The starting design was a 120-residue nanobody against small ribosomal subunit protein bS6 from Katanobacteria.

Target sequence: MCYNHSDMTKQYELLVIGDQEVEESQFIDDVSAVLLDHAAEINKKSVWGLRTLAYPIKKKNQGRYILFEFESKSPKQIEEIVKGLRIIEAILRFSVVSVKSK

Starting nanobody: QVQLQESGGGLVQAGGSLRLSCAASGSTSSIDAMGWYRQAPGKEREFVAGIIGGSFPEYADSVKGRFTISRDNDTVYLQMNSLKPEDTAVYYCAALSRGDWRRPSEVDYWGQGTQVTVSS

Structure prediction before any mutation:
């Protein structure tokens, strides 16, 4: 049987902005766990530290920026990842974008 | 170690456009953001635009709506439209692995610079 294109591995970038009050390594671990629980393959974690927000989010003027580069095999996995990230109270904002494969 | 090579600078009339390119080479896996700074004569080097990963751009207020940053792998581009004489500067490519790129002291790697001159 042939697989269709919707089952092919796709590349994603996740930018997560975390509350400055939460410990950095624990925050990274919590986000990573959501990705891994839904069979994402994490290729890179880029820790940016605290950055000033363009506008306040939940009355915060700074946030912890972390970029995740990961792979996923289906849109269903992305949908579940998004649901899991919404549960993490420490996240002020996140964005997931599909990117071109290398 | 990372090397940055800019290209695309030149002389253009006000209202014109230029496209800058910057290619990164070397140990590029540590670069999470790339961007552009500029320095006009008698002024300090200032942030122009940056992109986190390939998908998350940021701009200085003075260029929003006129400049567009994009990235393809280890090459970053700056499309500069509606150019004004005050955009005249040496434009520097920048790369960061961590920190606030709105602060030049936190940039890890700089290019050699490319001159952009906008005549009235």
């Amino acid at each position: 049987m042939c697989y269709n294109h919707s089952d092919m591995t796709k590349q994603y970038e996740l930018l997560v902005i975390g509350d400055q009050e939460v410990e950095e390594s624990q925050f990274i671990d919590d986000v990573s766990a959501v990705l891994l629980d839904h069979a994402a393959e994490i290729n890179k974690k880029s820790v940016w530290g605290l950055r000033t927000l363009a506008y306040p989010i939940k009355k915060k003027n700074q946030g912890r920026y972390i970029l995740f580069e990961f792979e996923s095999k289906s849109p269903k996995q992305i949908e579940e990842i998004v649901k899991g990230l919404r549960i993490i109270e420490a996240i002020l904002r996140f964005s997931v974008v599909s990117v071109k494969s290398k | 170690q990372v090397q940055l090579q800019e290209s695309g600078g030149g002389l253009v009339q006000a209202g014109g456009s230029l496209r800058l390119s910057c290619a990164a080479s070397g140990s590029t896996s540590s670069i999470d953001a790339m961007g552009w700074y500029r320095q006009a004569p008698g002024k300090e080097r200032e942030f122009v635009a940056g992109i986190i990963g390939g998908s998350f751009p940021e701009y200085a207020d003075s260029v929003k709506g006129r400049f567009t940053i994009s990235r393809d792998n280890d090459t970053v581009y700056l499309q500069m439209n509606s150019l004004k004489p005050e955009d005249t500067a040496v434009y520097y490519c920048a790369a960061l692995s961590r920190g606030d790129w709105r602060r030049p002291s936190e940039v890890d790697y700089w290019g050699q610079g490319t001159q952009v001159t906008v005549s009235s």

Nothing here was measured: the structures were computed, and each change's effect was inferred from the predicted interface. Numbering is sequential along each chain rather than by an antibody scheme.

The nanobody lay across the target's strands. In CDR2, Ile52 and Phe56 covered a hydrophobic patch around target Leu67, Gly54 and Ser55 hydrogen-bonded to target Glu13, and Glu58 paired with target Arg51. All three CDRs met target Trp48, whose backbone hydrogen-bonded to that of binder Gly99. Each step altered the template, meaning the best design up to that point.

## Step 1: Ser29Glu

Ser29, in CDR1, hydrogen-bonded through its backbone to target Lys44. The Ser29Glu replacement left predicted affinity about the same and was not kept. Glutamate preserved the backbone bond but formed no salt bridge with the lysine.

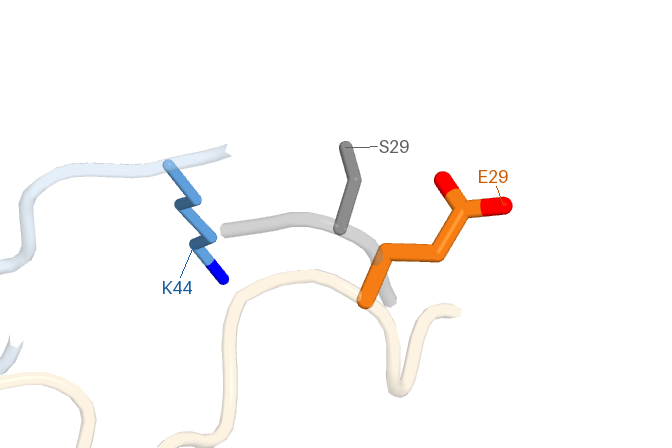
Ser29Glu beside target Lys44, with the old side chain gray, the new one orange and target residues blue. Only one of the repeated predictions is pictured each time, with dashes for its possible hydrogen bonds; only those that persist from model to model count as bonds in the text.

## Step 2: Gly53Tyr

Gly53, in CDR2, only grazed target Glu13 and Leu67. For Gly53Tyr, modelled affinity declined from the template's. No reliable pose emerged, perhaps because there was too little room for an aromatic ring.

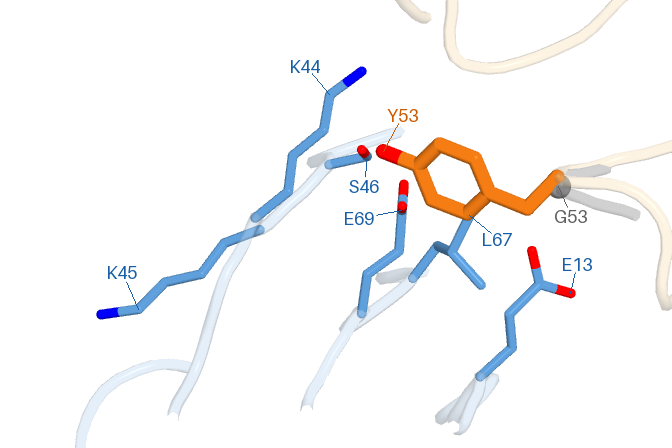
Gly53Tyr laid onto the earlier pose, near target Glu13, Ser46, Leu67 and Glu69.

## Step 3: Ser55Lys

Lysine replaced binder Ser55, which hydrogen-bonded to target Glu13 through both backbone and hydroxyl and rested on Val97. Predicted affinity worsened. The complex could not be modelled with confidence, but an opposite charge apparently could not substitute for the short hydroxyl beside Glu13.

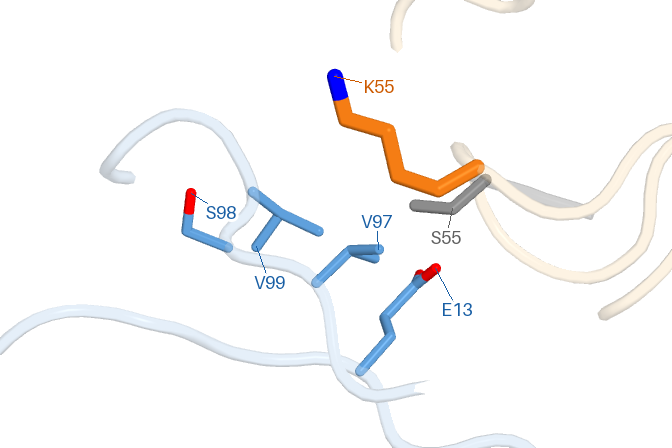
Ser55Lys with target Glu13, Val97 and Val99.

## Step 4: Phe56Lys

Binder Phe56 lay against target Glu13, Leu15, Leu67, Ser95 and Val97. The Phe56Lys replacement compromised predicted affinity. Its pose was uncertain; placing a charge on this largely nonpolar patch was probably costly.

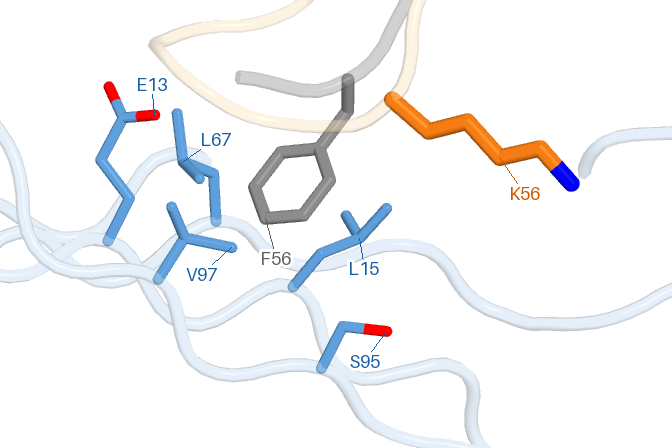
Phe56Lys laid onto the earlier pose, among target Glu13, Leu15, Leu67, Ser95 and Val97.

## Step 5: Ser55Leu

Ser55Leu removed the binder hydroxyl that bonded to target Glu13, beside Val97. Computed affinity fell below the template's, with no dependable pose. Together with the lysine result, this suggested that the position needed serine's small size, its hydrogen bond, or both.

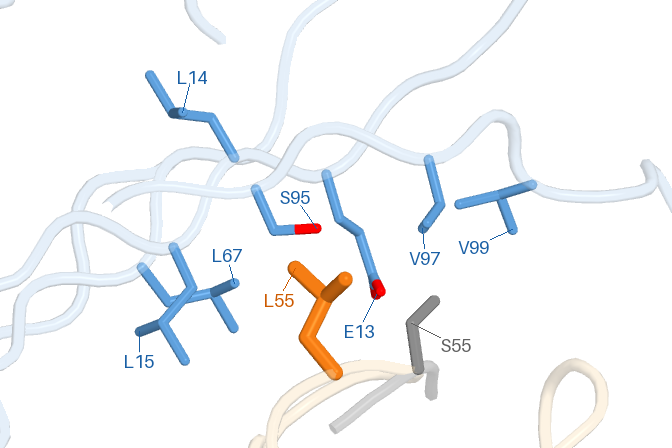
Ser55Leu with target Glu13, Leu15, Leu67 and Val97.

## Step 6: Gly54Ile

Isoleucine replaced Gly54 in CDR2, whose contact was a backbone hydrogen bond to target Glu13. Predicted affinity improved, and Gly54Ile entered the template. The bond survived while the new side chain reached target Val99, an added hydrophobic contact that likely explained the gain.

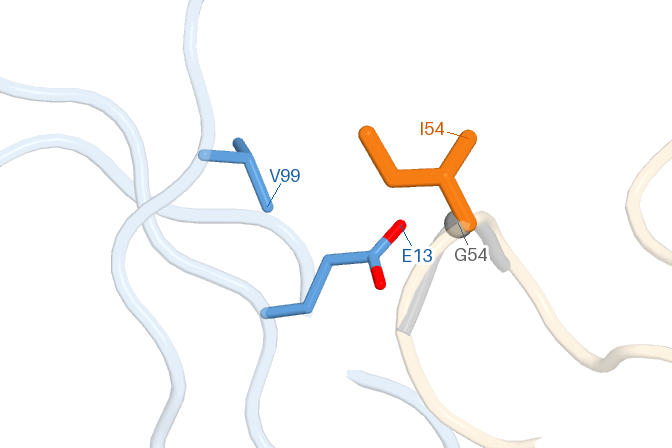
Gly54Ile with target Glu13 and Val99.

## Step 7: Ser30Pro

Ser30, in CDR1, had no consistent contact with the target. The Ser30Pro replacement made little difference to expected affinity and was set aside. Proline only brushed target Lys44, consistent with a peripheral position.

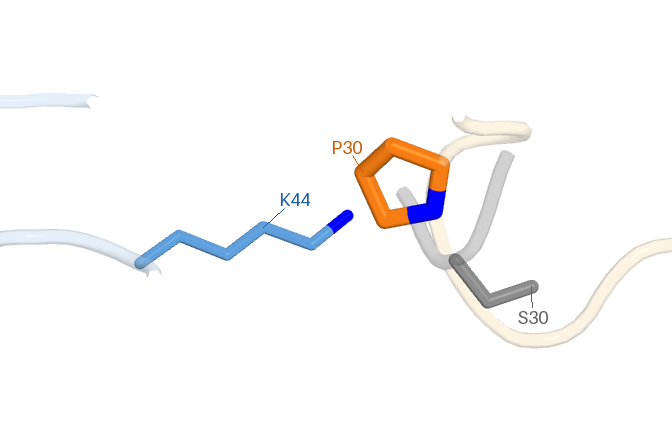
Ser30Pro near target Lys44.

## Step 8: Glu58Trp

Glu58Trp exchanged the CDR2 acid that formed a salt bridge with target Arg51 for a bulky, neutral ring. The prediction was a decline in affinity from the template. No trustworthy pose was available, though loss of the charge pair was a plausible cause.

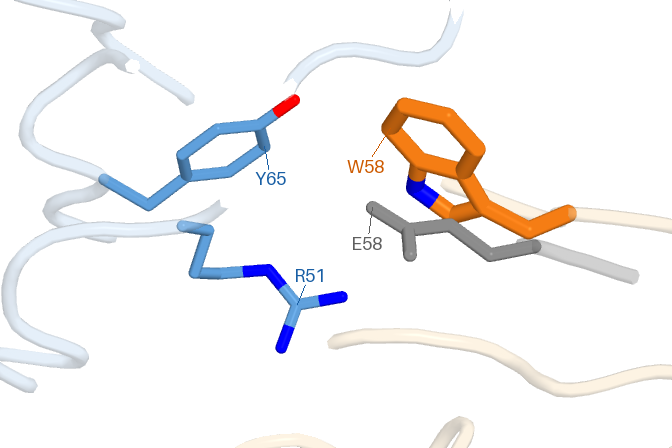
Glu58Trp with target Arg51 and Tyr65.

## Step 9: Ser29Pro

Proline replaced binder Ser29, whose backbone bonded to target Lys44. Modelled affinity was roughly maintained, and the template kept serine. Pro29 made no lasting target contact, so that hydrogen bond probably contributed little.

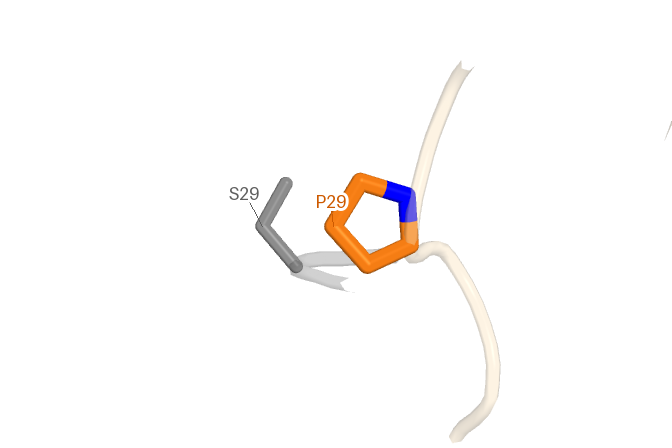
Ser29Pro, with no target residue close enough to be drawn.

## Step 10: Asp32Thr

Asp32, in CDR1, formed a salt bridge with target Lys44, hydrogen-bonded to Ser46 and leaned on Ser46 and Trp48, but also sat near the target's negatively charged Glu69. The Asp32Thr replacement boosted predicted affinity and was carried forward.

Threonine kept the packing without the salt bridge or hydrogen bond, and the backbone of binder Gly99 gained a further hydrogen bond to target Trp48. Relief of repulsion from Glu69 may have outweighed the lost polar contacts.

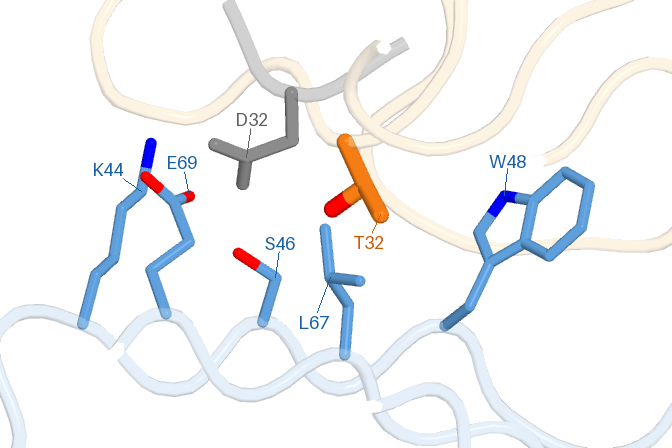
Asp32Thr with target Lys44, Ser46, Trp48 and Glu69.

## Step 11: Ile54Leu

Binder Ile54 touched target Val99 and bonded through its backbone to Glu13. For Ile54Leu, computed affinity showed no real departure from the template, so isoleucine stayed. Leucine kept the bond and packed against Glu13 instead of Val99, suggesting some latitude in side-chain shape.

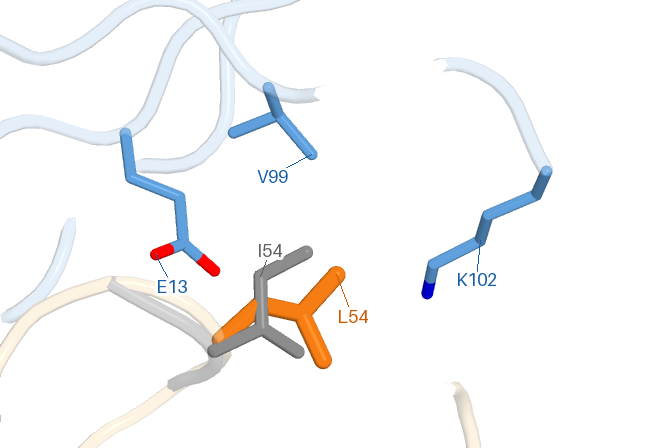
Ile54Leu with target Glu13, Val99 and Lys102.

## Step 12: Ala33Gly

Ala33Gly removed the methyl group from a CDR1 residue that rested on target Trp48. Predicted affinity improved greatly, and this became the template.

Gly33 scarcely met Trp48. In CDR3, Asp100 gained a salt bridge with target Arg51, Trp101 lost its packing against that arginine, and Gly99 lost its additional bond to Trp48. Extra room or flexibility may have let the loops settle differently, although the local contacts alone did not explain so large a gain.

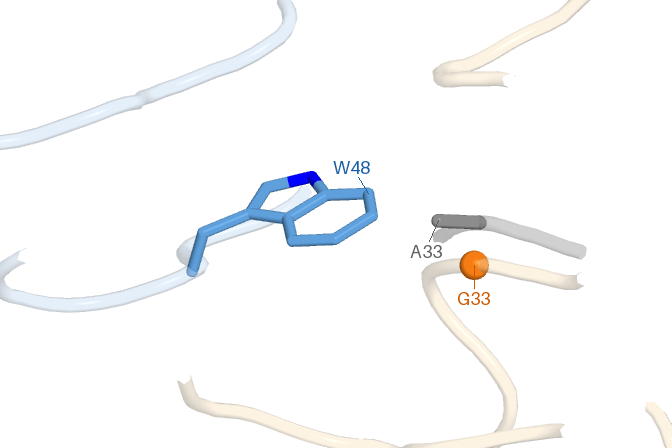
Ala33Gly beside target Trp48.

## Step 13: Phe56Met

Binder Phe56 still covered the patch around target Leu15, Leu67 and Val97. The Phe56Met replacement severely weakened predicted affinity and left the pose unresolved. Since both methionine and lysine fell short, the patch seemed to need the broad, rigid ring as well as hydrophobicity.

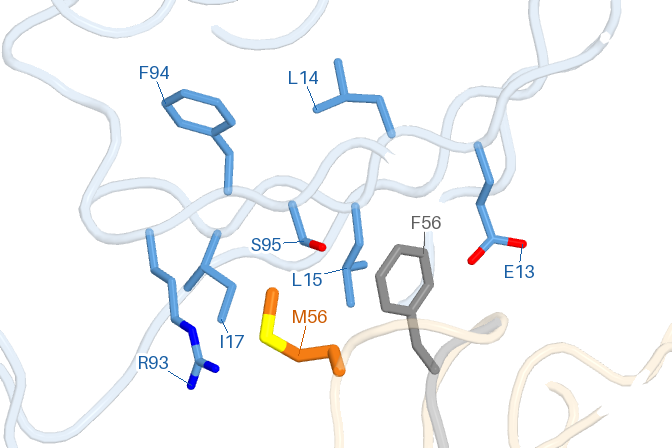
Phe56Met with target Glu13, Leu15, Ile17 and Ser95.

## Step 14: Asp100Trp

Asp100, in CDR3, packed against target Arg51, formed a salt bridge with it and hydrogen-bonded to the backbone of Thr52. For Asp100Trp, modelled affinity dropped far below the template's. Tryptophan retained only the packing, and binder Ile52 lost contact with target Leu15 and Tyr65. As at position 58, an acid appeared to suit Arg51 better than a large ring.

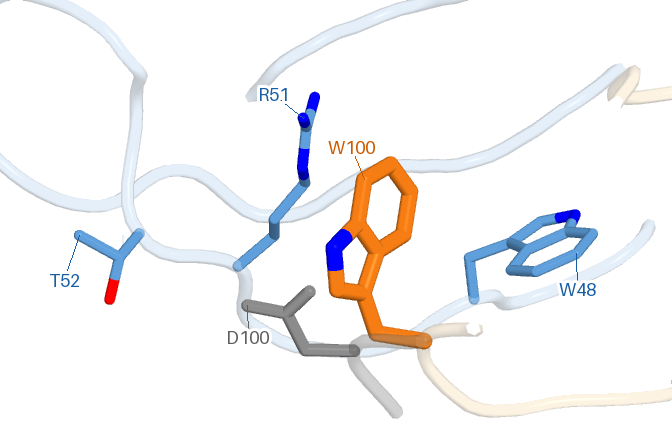
Asp100Trp with target Trp48, Arg51 and Thr52.

## Step 15: Trp101Tyr

Tyrosine replaced Trp101 in CDR3, which by then lay against target Trp48. Expected affinity improved, and Trp101Tyr was kept.

Tyr101 still met Trp48, while binder Arg102 gained a hydrogen bond to the backbone of target Thr52. Binder Thr32 and Arg98 stopped packing against target Ser46 and Trp48, respectively. The smaller ring may have allowed CDR3 to seat more favorably.

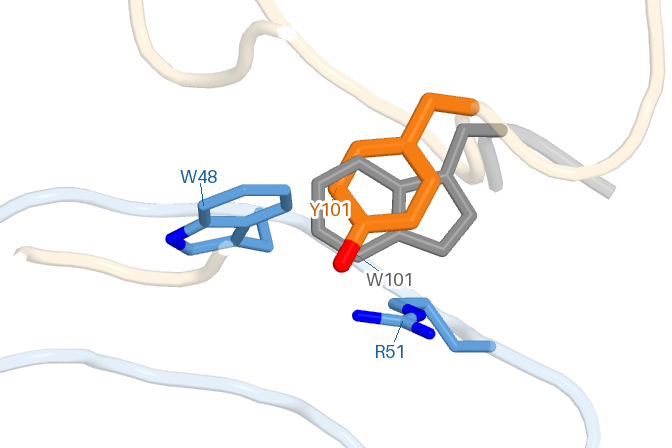
Trp101Tyr with target Trp48 and Arg51.

## Step 16: Gly53Asn

Binder Gly53 made only glancing contact with target Glu13, Trp48 and Leu67. The Gly53Asn replacement sharply reduced predicted affinity and was dropped.

Asparagine hydrogen-bonded to target Glu13 and Glu69 and packed against Glu13 and Leu67. However, binder Arg98 lost a salt bridge with target Glu24, along with its proximity to the like-charged Arg64, and binder Arg102 lost its bond to target Thr52. Given the tyrosine result, the overall fit probably depended on glycine's small size or backbone freedom.

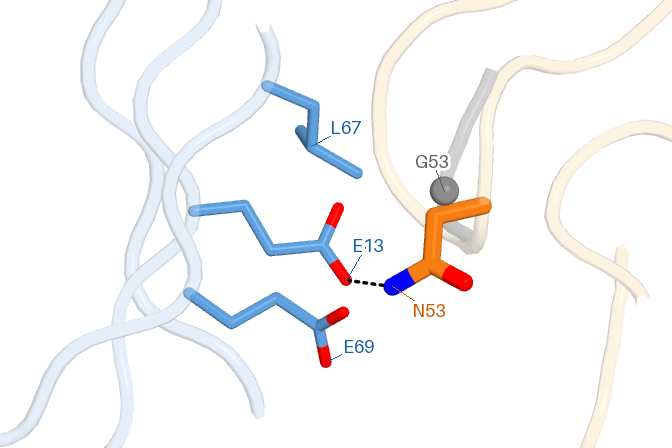
Gly53Asn with target Glu13, Leu67 and Glu69.

## What the predictions favored

The best design combined Asp32Thr, Ala33Gly, Gly54Ile and Trp101Tyr. Its interface was confidently modelled, and its predicted affinity was far better than the starting design's.

Final nanobody: QVQLQESGGGLVQAGGSLRLSCAASGSTSSITGMGWYRQAPGKEREFVAGIIGISFPEYADSVKGRFTISRDNDTVYLQMNSLKPEDTAVYYCAALSRGDYRRPSEVDYWGQGTQVTVSS

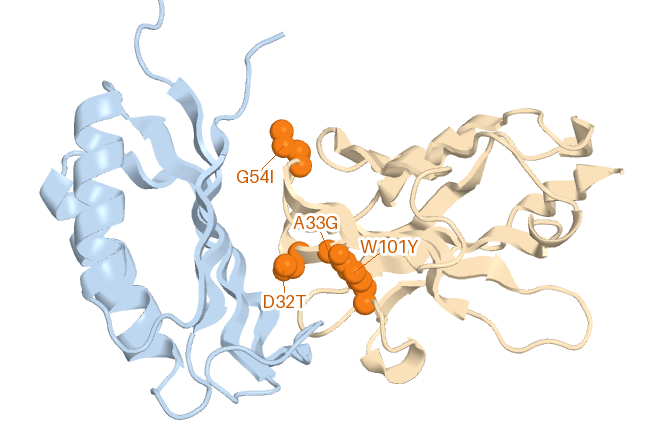
The whole final complex, with the target pale blue, the binder pale orange and side chains that differ from the start as orange spheres.

The predictions favored a CDR2 with aromatic Phe56 on the target's hydrophobic patch, the small hydroxyl of Ser55 at target Glu13, glycine at 53, and isoleucine or leucine at 54. Binder Ile52 and the Gly99 backbone also held central contacts, though neither residue was varied. Target Arg51 was best served by acids at binder positions 58 and 100. Around target Trp48, the preferred binder residues were neutral Thr32, minimal Gly33 and the modest ring of Tyr101. Positions 29 and 30 tolerated the replacements tried.

The predictions argued against adding a side chain at 53, enlarging Ser55, giving up the ring at 56, or trading either acid near target Arg51 for tryptophan.